The target is the PTS system sorbose subfamily IIB component from Faecalibacterium, and the binder is a nanobody. Every structure and every outcome below was computed by a structure prediction model, and none was measured in a laboratory.

Target sequence: MIALLRIDERLIHGQVATSWSKALDIDTIVCASDEAAQNPLKKKMLLIAAPPGKKTHVRSVDEVIGLLQDPRAERMKIFLLTDNPKDALKLVSALGLKNVNLGNYHNRKAEHTASVSMYVQLDRDDLGALKEISERVADAYVQSLPSTEKTSLKAFVAAAEKAEWK

Starting nanobody, the first working design: QVQLVETGGGLVQAGGSLRLSCAASGNTSNIYAMGWYRQAPGKQRELVAAIYGLGYTTYADSVQGRFTISRDNAKNAVYLQMNSLTPEDTAVYFCNAKSFSLEDGEEPKDYWGQGTQVTVSS

Computed backbone of the complex, before any changes:
Amino acid sequence: MIALLRIDERLIHGQVATSWSKALDIDTIVCASDEAAQNPLKKKMLLIAAPPGKKTHVRSVDEVIGLLQDPRAERMKIFLLTDNPKDALKLVSALGLKNVNLGNYHNRKAEHTASVSMYVQLDRDDLGALKEISERVADAYVQSLPSTEKTSLKAFVAAAEKAEWK
Amino acid sequence: QVQLVETGGGLVQAGGSLRLSCAASGNTSNIYAMGWYRQAPGKQRELVAAIYGLGYTTYADSVQGRFTISRDNAKNAVYLQMNSLTPEDTAVYFCNAKSFSLEDGEEPKDYWGQGTQVTVSS
């Protein structure tokens, strides 16, 4: 069972991963990232950063979809991570996810972006993906740590549409 | 432990069609994905198409809409229907199978066939 999909540009890092793993009572962490799956150094660093005692996998987005559609995955308590909104939408659509968290994401490549919060900077395509997630997913929210304040993704998207785009 | 045998390669004129077949034998119980890669002379091996789990498929952009991957789970076989072929599709095509168990936390193993040549003439 997939307990949560979190969007986090760093995937597994620091006490963020540990706090979420404990809060969700999970046994398995799956990172869906084409970049990380193809980069041996990044993959190794993510595996080392994982909380002790958790099974951890770093795979391409398509491979993760294939793996998590297998009925054998239902017995596992899975924390699913991806590093951008477009891949998150792909995962939501393919896996029928019911819980999505926007944690941390900065689009540093796009020419025109909005800094909607300290933790989130989007281009228009990113915002479009988050809007579609907010329409498809019953429990979609923005939250950095389990102990921090929770904002609905719908409210966040509405704020982002009114933000200054530079 | 897993043997993959490709068939169906050959020479075809541009615009034509071919169908590749790959049968897996041996210890196939943990195969979760099968697919096709290709390698043209002087180029890196690239993914063409894969089929996972219960039927999720993916395709390289260059073949989307022209190629169709399918599977026969009873036979542990995978097929690639290749339509509207162009000279750029000329390559050795390799069958691939992936096995591991997500529950066991094992690293995935890739198994490869010996390849079948596809040549598309203009």

### Trial 1: T58Y

The mutation T58Y gave a far poorer predicted binder, so the working design kept T58. This CDR2 threonine had hydrogen-bonded to the target's D62, a helix residue, and rested against it. The model could not place Y58 with confidence. Tyrosine also carries a hydroxyl, so its much larger size is the likelier problem, though that is an inference.

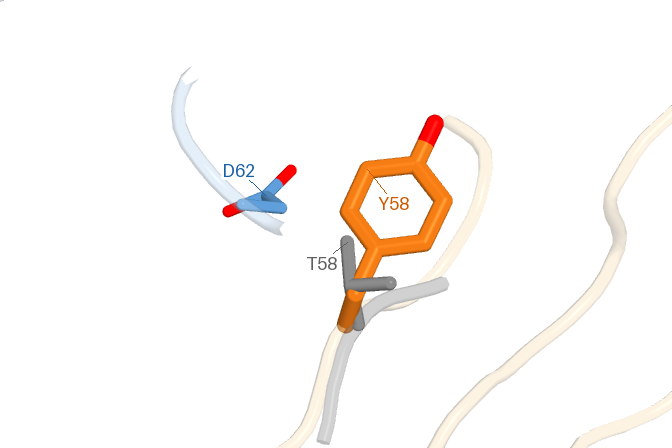
T58Y, with the old side chain in gray, the new one in orange and the target's D62 in blue. These views use one predicted model apiece and draw its polar contacts as dashes; a bond that most other predictions lack is treated as absent in the text.

### Trial 2: Y52P

Y52P was predicted to be strongly harmful, and the working design was left unchanged. Y52, also in CDR2, had lain against D62, E63 and G66 on the same target helix. No reliable position was found for P52. Proline is smaller and has no aromatic ring, so it probably could not replace the tyrosine's broad contact.

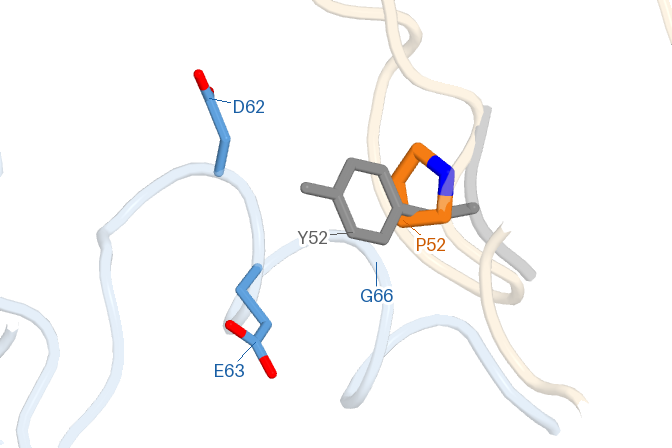
Y52P, laid onto the earlier design's pose, near the target's D62, E63 and G66.

### Trial 3: Y56N

Changing the third CDR2 tyrosine, Y56N, came out far behind in the prediction, and Y56 stayed. Y56 had combined a hydrogen bond to the target's D62 with packing against D62 and I65. Asparagine is polar but short and has no ring, which may be why the model found no dependable placement for it.

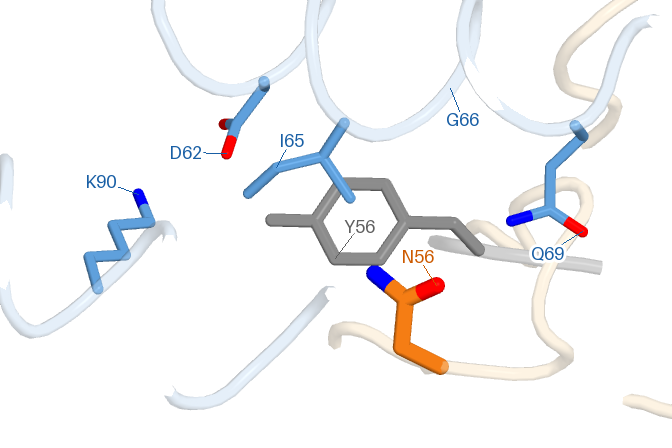
Y56N, beside the target's D62, I65, G66, Q69 and K90.

### Trial 4: Y32F

Y32F, in CDR1, was predicted to be helpful, and it was carried forward. Y32 had hydrogen-bonded to the target's E63 and packed on E63 and L67. F32 gave up that hydrogen bond but kept the packing and extended it to G66. Elsewhere, the backbones of S29 and L54 gained hydrogen bonds to R72 and Q69, K98 came to rest on E63, and T58 lost its hydrogen bond to D62. Perhaps the nonpolar ring suited this spot well enough to outweigh the lost hydroxyl.

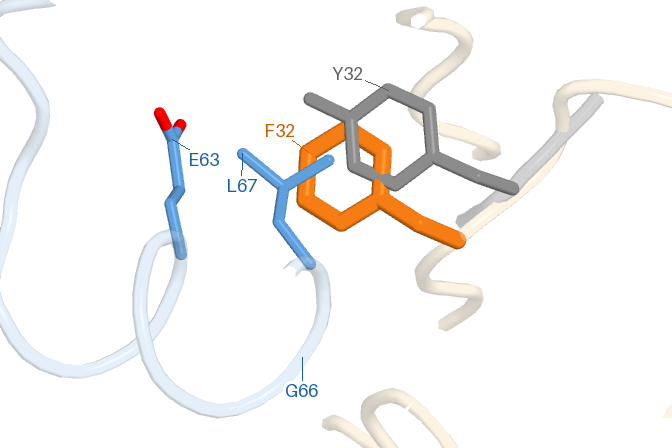
Y32F, against the target's E63, G66 and L67.

### Trial 5: Y56L

Y56L was a far poorer predicted binder than the new working design, which kept Y56. By now Y56 hydrogen-bonded to both D62 and K90 of the target. L56 still packed on D62 and I65, but its hydrocarbon side chain could form neither hydrogen bond. T58 regained its bond to D62, while K98 lost a salt bridge with E63. Greasy contact alone, it seems, was not enough here.

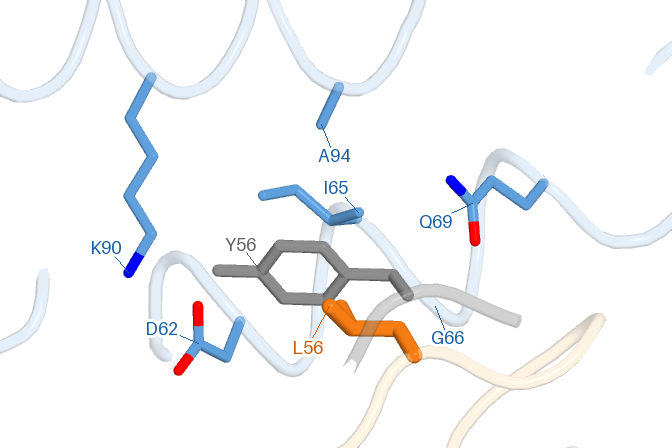
Y56L, among the target's D62, I65, G66, Q69, K90 and A94.

### Trial 6: Y52K

The prediction put Y52K far behind, and Y52 remained. The tyrosine had been packing on the target's D62 and E63, two acidic residues, so a positively charged lysine might look like a natural partner. Yet the model settled on no trustworthy position for K52. Opposite charge apparently could not stand in for the aromatic ring.

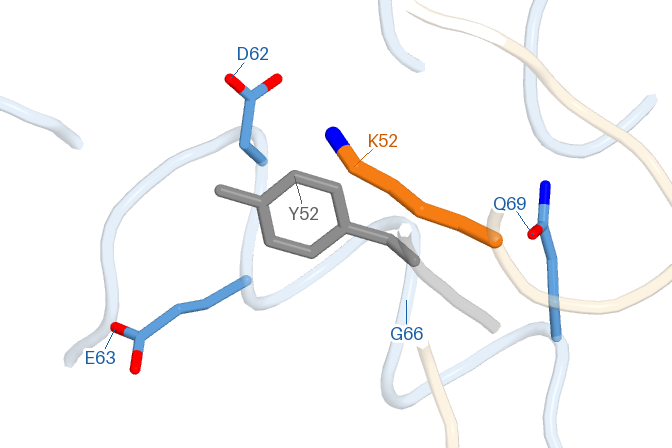
Y52K, near the target's D62, E63, G66 and Q69.

### Trial 7: L102R

L102R was predicted to be very harmful, and it was not kept. In CDR3, L102 had nestled against the target's H57, L67 and M76. R102 held no stable contact, and the whole binder shifted. N30 lost its hydrogen bond to R72, F32 left E63 and Y52 left D62. New contacts, including a hydrogen bond from the backbone of I31 to R72, did not make up for this. A charged side chain was probably a poor match for this largely nonpolar patch.

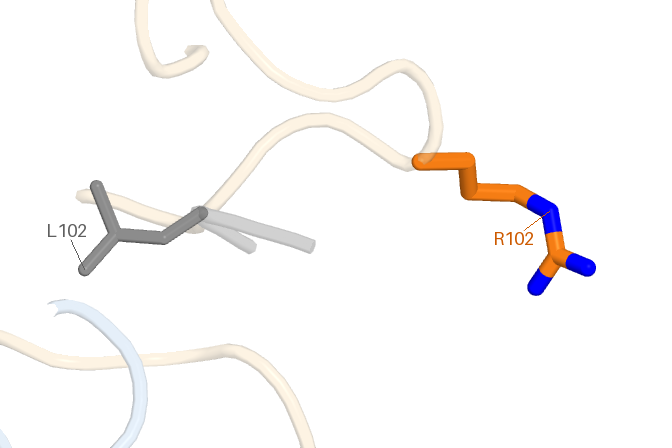
L102R, with the old binder laid onto the new pose and no target residue close enough to be drawn.

### Trial 8: G53N

G53N, in CDR2, was another far poorer predicted binder, and G53 stayed in place. The glycine had only grazed the target's G66 and Q69, whereas N53 lightly touched D70 and R72. The larger cost appeared elsewhere: N30 lost its hydrogen bond to R72, F32 its packing on E63, and Y52 its packing on D62. Glycine has no side chain, so the added bulk may have disturbed the neighboring contacts.

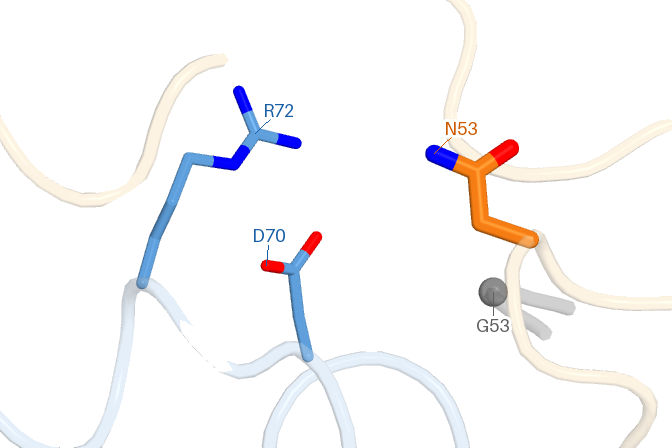
G53N, with the old binder laid onto the new pose, near the target's D70 and R72.

### Trial 9: Y56E + P108Q

The pair Y56E + P108Q came out far behind in the prediction, and neither mutation was adopted. Y56 had bonded to the target's D62 and K90, and P108 in CDR3 had packed on R59. Neither replacement could be placed with confidence. Putting a negative glutamate near the negative D62 is a plausible source of trouble, but the trial cannot separate the two changes.

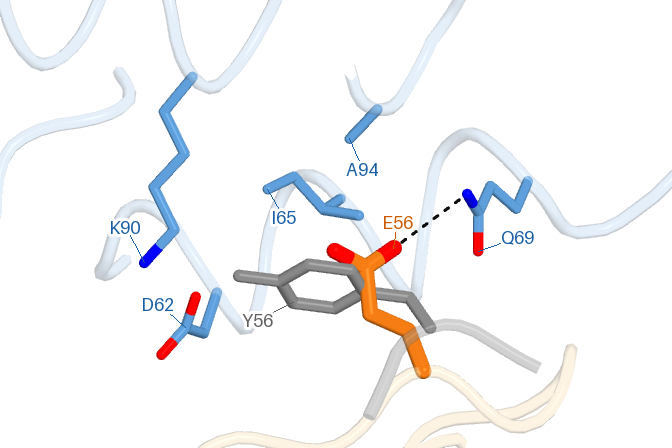
Y56E, around the target's D62, I65, Q69, K90 and A94.

### Trial 10: L102M

L102M was predicted to be harmful, though less severely than L102R, and L102 was retained. M102 still packed on the target's L67 and M76, added L68, and formed a backbone hydrogen bond to H57 in place of packing on it. T58 regained its bond to D62, but the backbone of L54 lost its bond to Q69. Methionine is also nonpolar, so polarity does not account for this result; the lost bond at L54 may have contributed.

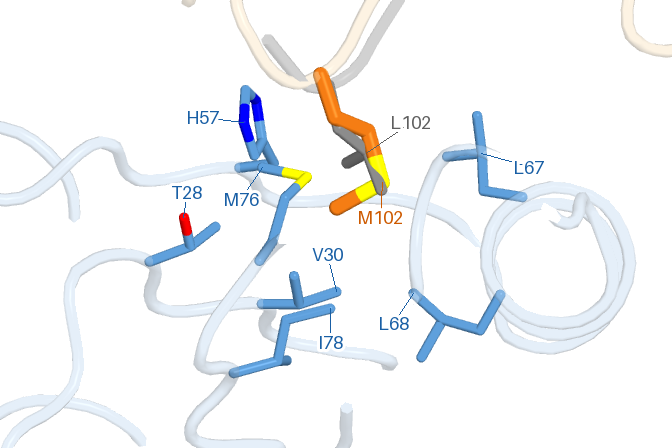
L102M, amid the target's T28, V30, H57, L67, L68, M76 and I78.

### Trial 11: F32L + E106H

Together, F32L + E106H made a far poorer predicted binder, and both were dropped. F32 had covered the target's E63, G66 and L67, but L32 reached only L67. E106, in CDR3, had made no lasting contact, and H106 merely brushed R59. L54's backbone bond to Q69 also disappeared. Loss of the flat aromatic ring at position 32 may explain much of this, though E106H was never tested alone.

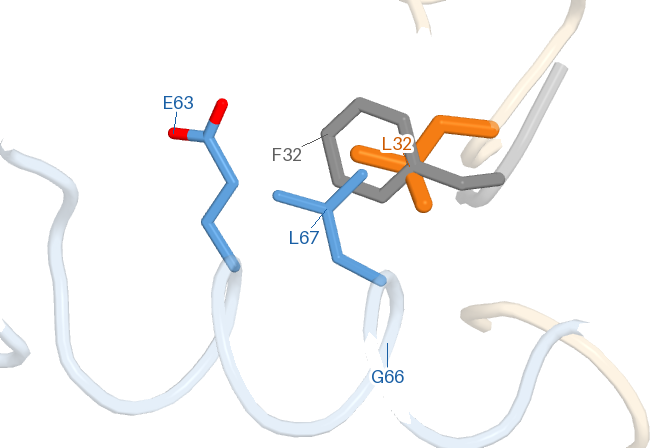
F32L, facing the target's E63, G66 and L67.

### Trial 12: Y52I

Y52I was predicted to be strongly harmful, so Y52 stayed. I52 kept the packing on the target's D62 and E63 and even added G66. However, hydrogen bonds to R72 from N30 and from the backbone of S29 were lost, as was the one from L54's backbone to Q69. Touching the right residues was evidently not sufficient; isoleucine lacks the aromatic ring and hydroxyl of tyrosine.

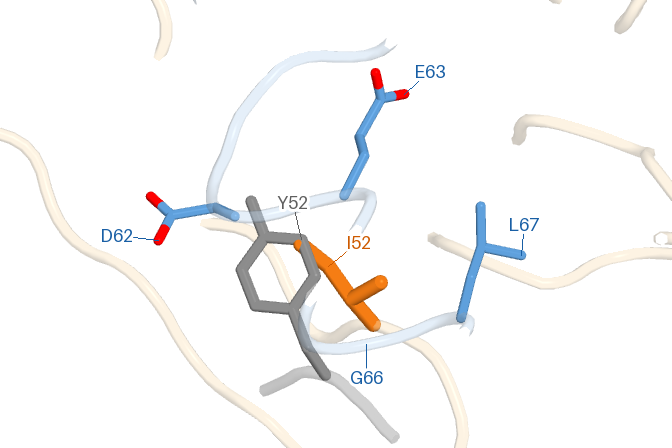
Y52I, over the target's D62, E63, G66 and L67.

### Trial 13: D104T

D104T, in CDR3, was a better predicted binder and joined the working design. Neither D104 nor T104 made a steady contact with the target, and no other contact changed. The mutation swapped a negative charge for a neutral polar group, but the contacts do not explain why that helped.

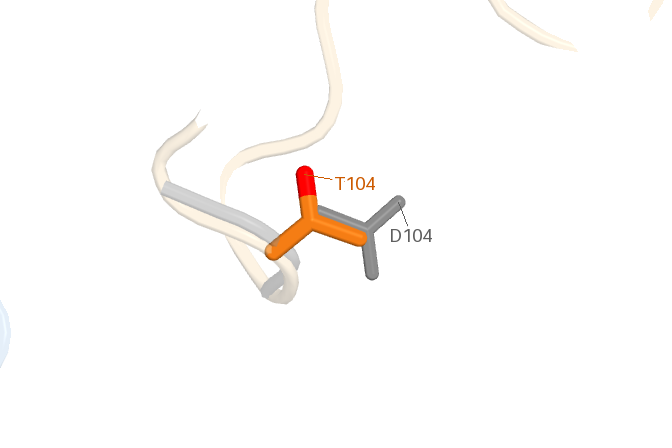
D104T, with no target residue close enough to be drawn.

### Trial 14: F100A

F100A was predicted to be harmless, scoring about level with the working design, which kept F100. The CDR3 phenylalanine had packed on the target's H57, R59 and L67, and little A100 only skimmed L67. Meanwhile, E106 gained a backbone hydrogen bond to R59 and E107 a salt bridge with K43. These new polar contacts may have offset the lost packing.

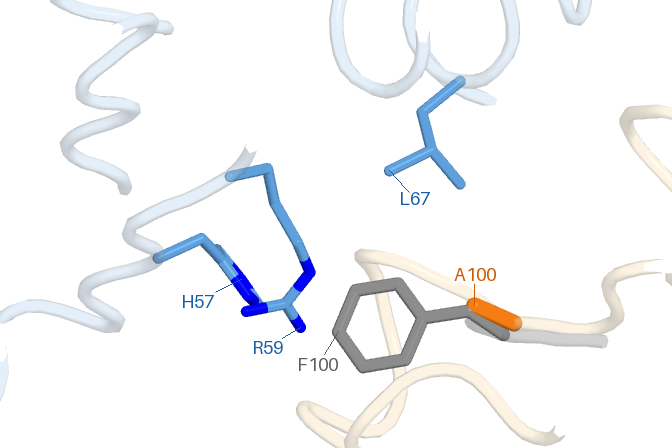
F100A, beside the target's H57, R59 and L67.

### Trial 15: Y52H

Y52H fell far behind in the prediction and was not carried forward. Histidine has an aromatic ring, but a smaller one than the tyrosine that packed on the target's D62 and E63. Its position could not be predicted reliably. Size as well as aromatic character may therefore matter here.

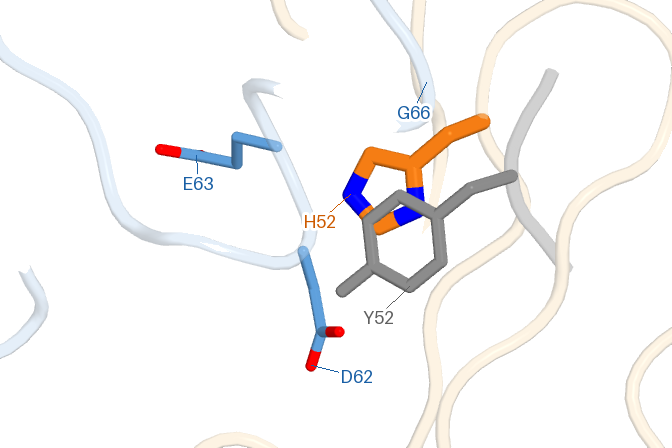
Y52H, near the target's D62, E63 and G66.

### Trial 16: N30T

N30T, in CDR1, was a poorer predicted binder, and N30 remained. The asparagine had hydrogen-bonded to the target's R72, while T30 made only slight contact with it. Threonine is polar too, but its shorter side chain may not have maintained the bond.

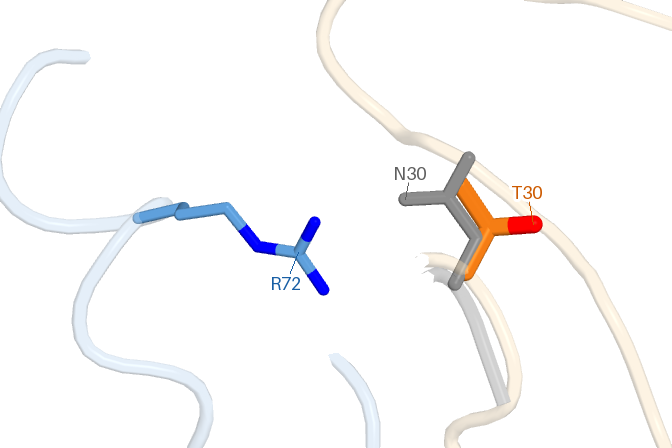
N30T, next to the target's R72.

### Trial 17: L54I + G55T

The CDR2 pair L54I + G55T was predicted to be helpful, and both mutations were carried forward. L54 had packed on the target's Q69 and bonded to it through its backbone. I54 lost the packing but kept the bond. T55 added a backbone hydrogen bond to Q69, where G55 had barely made contact, and so did Y52. These extra bonds may underlie the gain, but the two mutations cannot be credited separately.

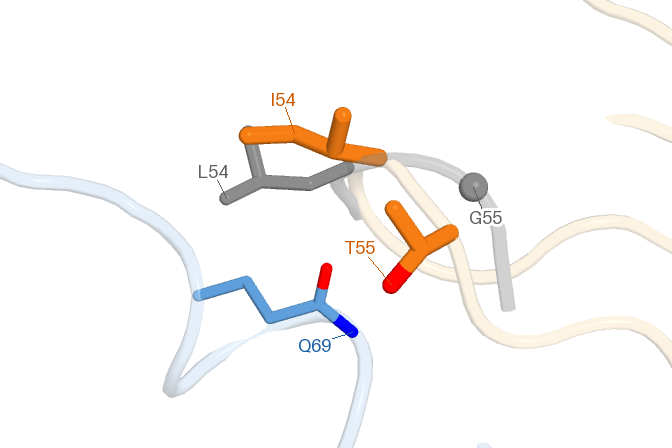
L54I and G55T, at the target's Q69.

### Trial 18: N30W + Y56Q

N30W + Y56Q came out behind in the prediction, and neither was kept. W30 packed on the target's R72 instead of hydrogen-bonding to it. Q56 kept the hydrogen bond to D62 and the packing on D62 and I65, but lost contact with K90 and A94. T58 regained its bond to D62, while Y52's backbone bond to Q69 was lost. The shorter, ring-free glutamine probably covered less of the helix, though W30 may share the blame.

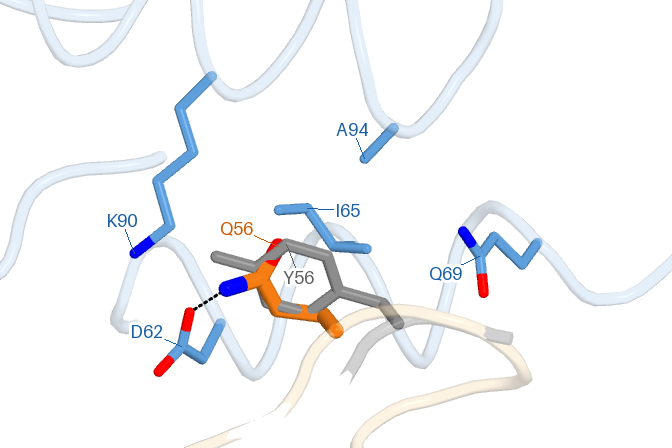
Y56Q, among the target's D62, I65, Q69, K90 and A94.

### The final design

The best design overall was the one from trial 17, carrying Y32F, D104T, L54I and G55T. It was a far better predicted binder than the starting nanobody.

Final nanobody: QVQLVETGGGLVQAGGSLRLSCAASGNTSNIFAMGWYRQAPGKQRELVAAIYGITYTTYADSVQGRFTISRDNAKNAVYLQMNSLTPEDTAVYFCNAKSFSLETGEEPKDYWGQGTQVTVSS

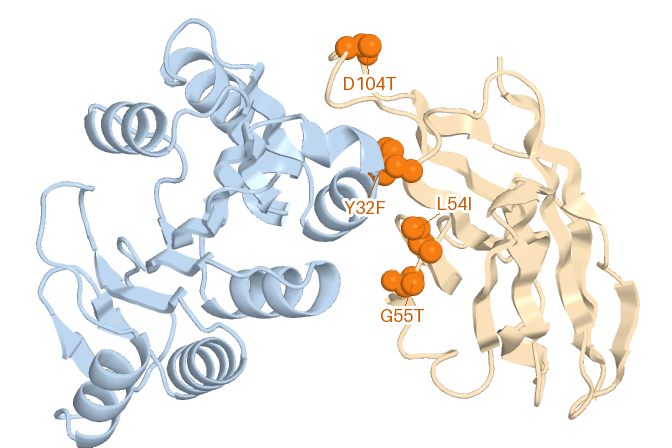
The whole final complex, with the target in pale blue, the binder in pale orange and the side chains that differ from the start as orange spheres.

### What this target wants from a binder

The predictions favor a binder that covers the target helix running from D62 to R72 and also reaches H57, R59 and M76.

CDR2 carries much of that interface. Position 52 favors tyrosine: proline, lysine, isoleucine and histidine all fell far behind. Position 56 also favors tyrosine, which joins a hydrogen bond to D62 with broad packing; asparagine and leucine each failed alone, while glutamate and glutamine were tested only alongside other changes. The predictions also favor threonine over tyrosine at 58 and glycine over asparagine at 53. Isoleucine at 54 with threonine at 55 is favored as a pair.

In CDR1, phenylalanine is favored over tyrosine at 32, against E63, G66 and L67. Leucine looked poor there, but only in combination. Asparagine at 30 is favored for its hydrogen bond to R72.

In CDR3, position 102 favors leucine against H57, L67 and M76; arginine was much worse and methionine moderately so. Position 100 appears tolerant, since alanine did about as well as phenylalanine. Threonine is favored over aspartate at 104, for reasons the contacts do not show.

The predictions advise against placing a charge at 102, adding bulk at 53 or 58, or trading away the tyrosines at 52 and 56. They also caution that a replacement can touch the same target residues, as Y52I did, and still be a much poorer predicted binder.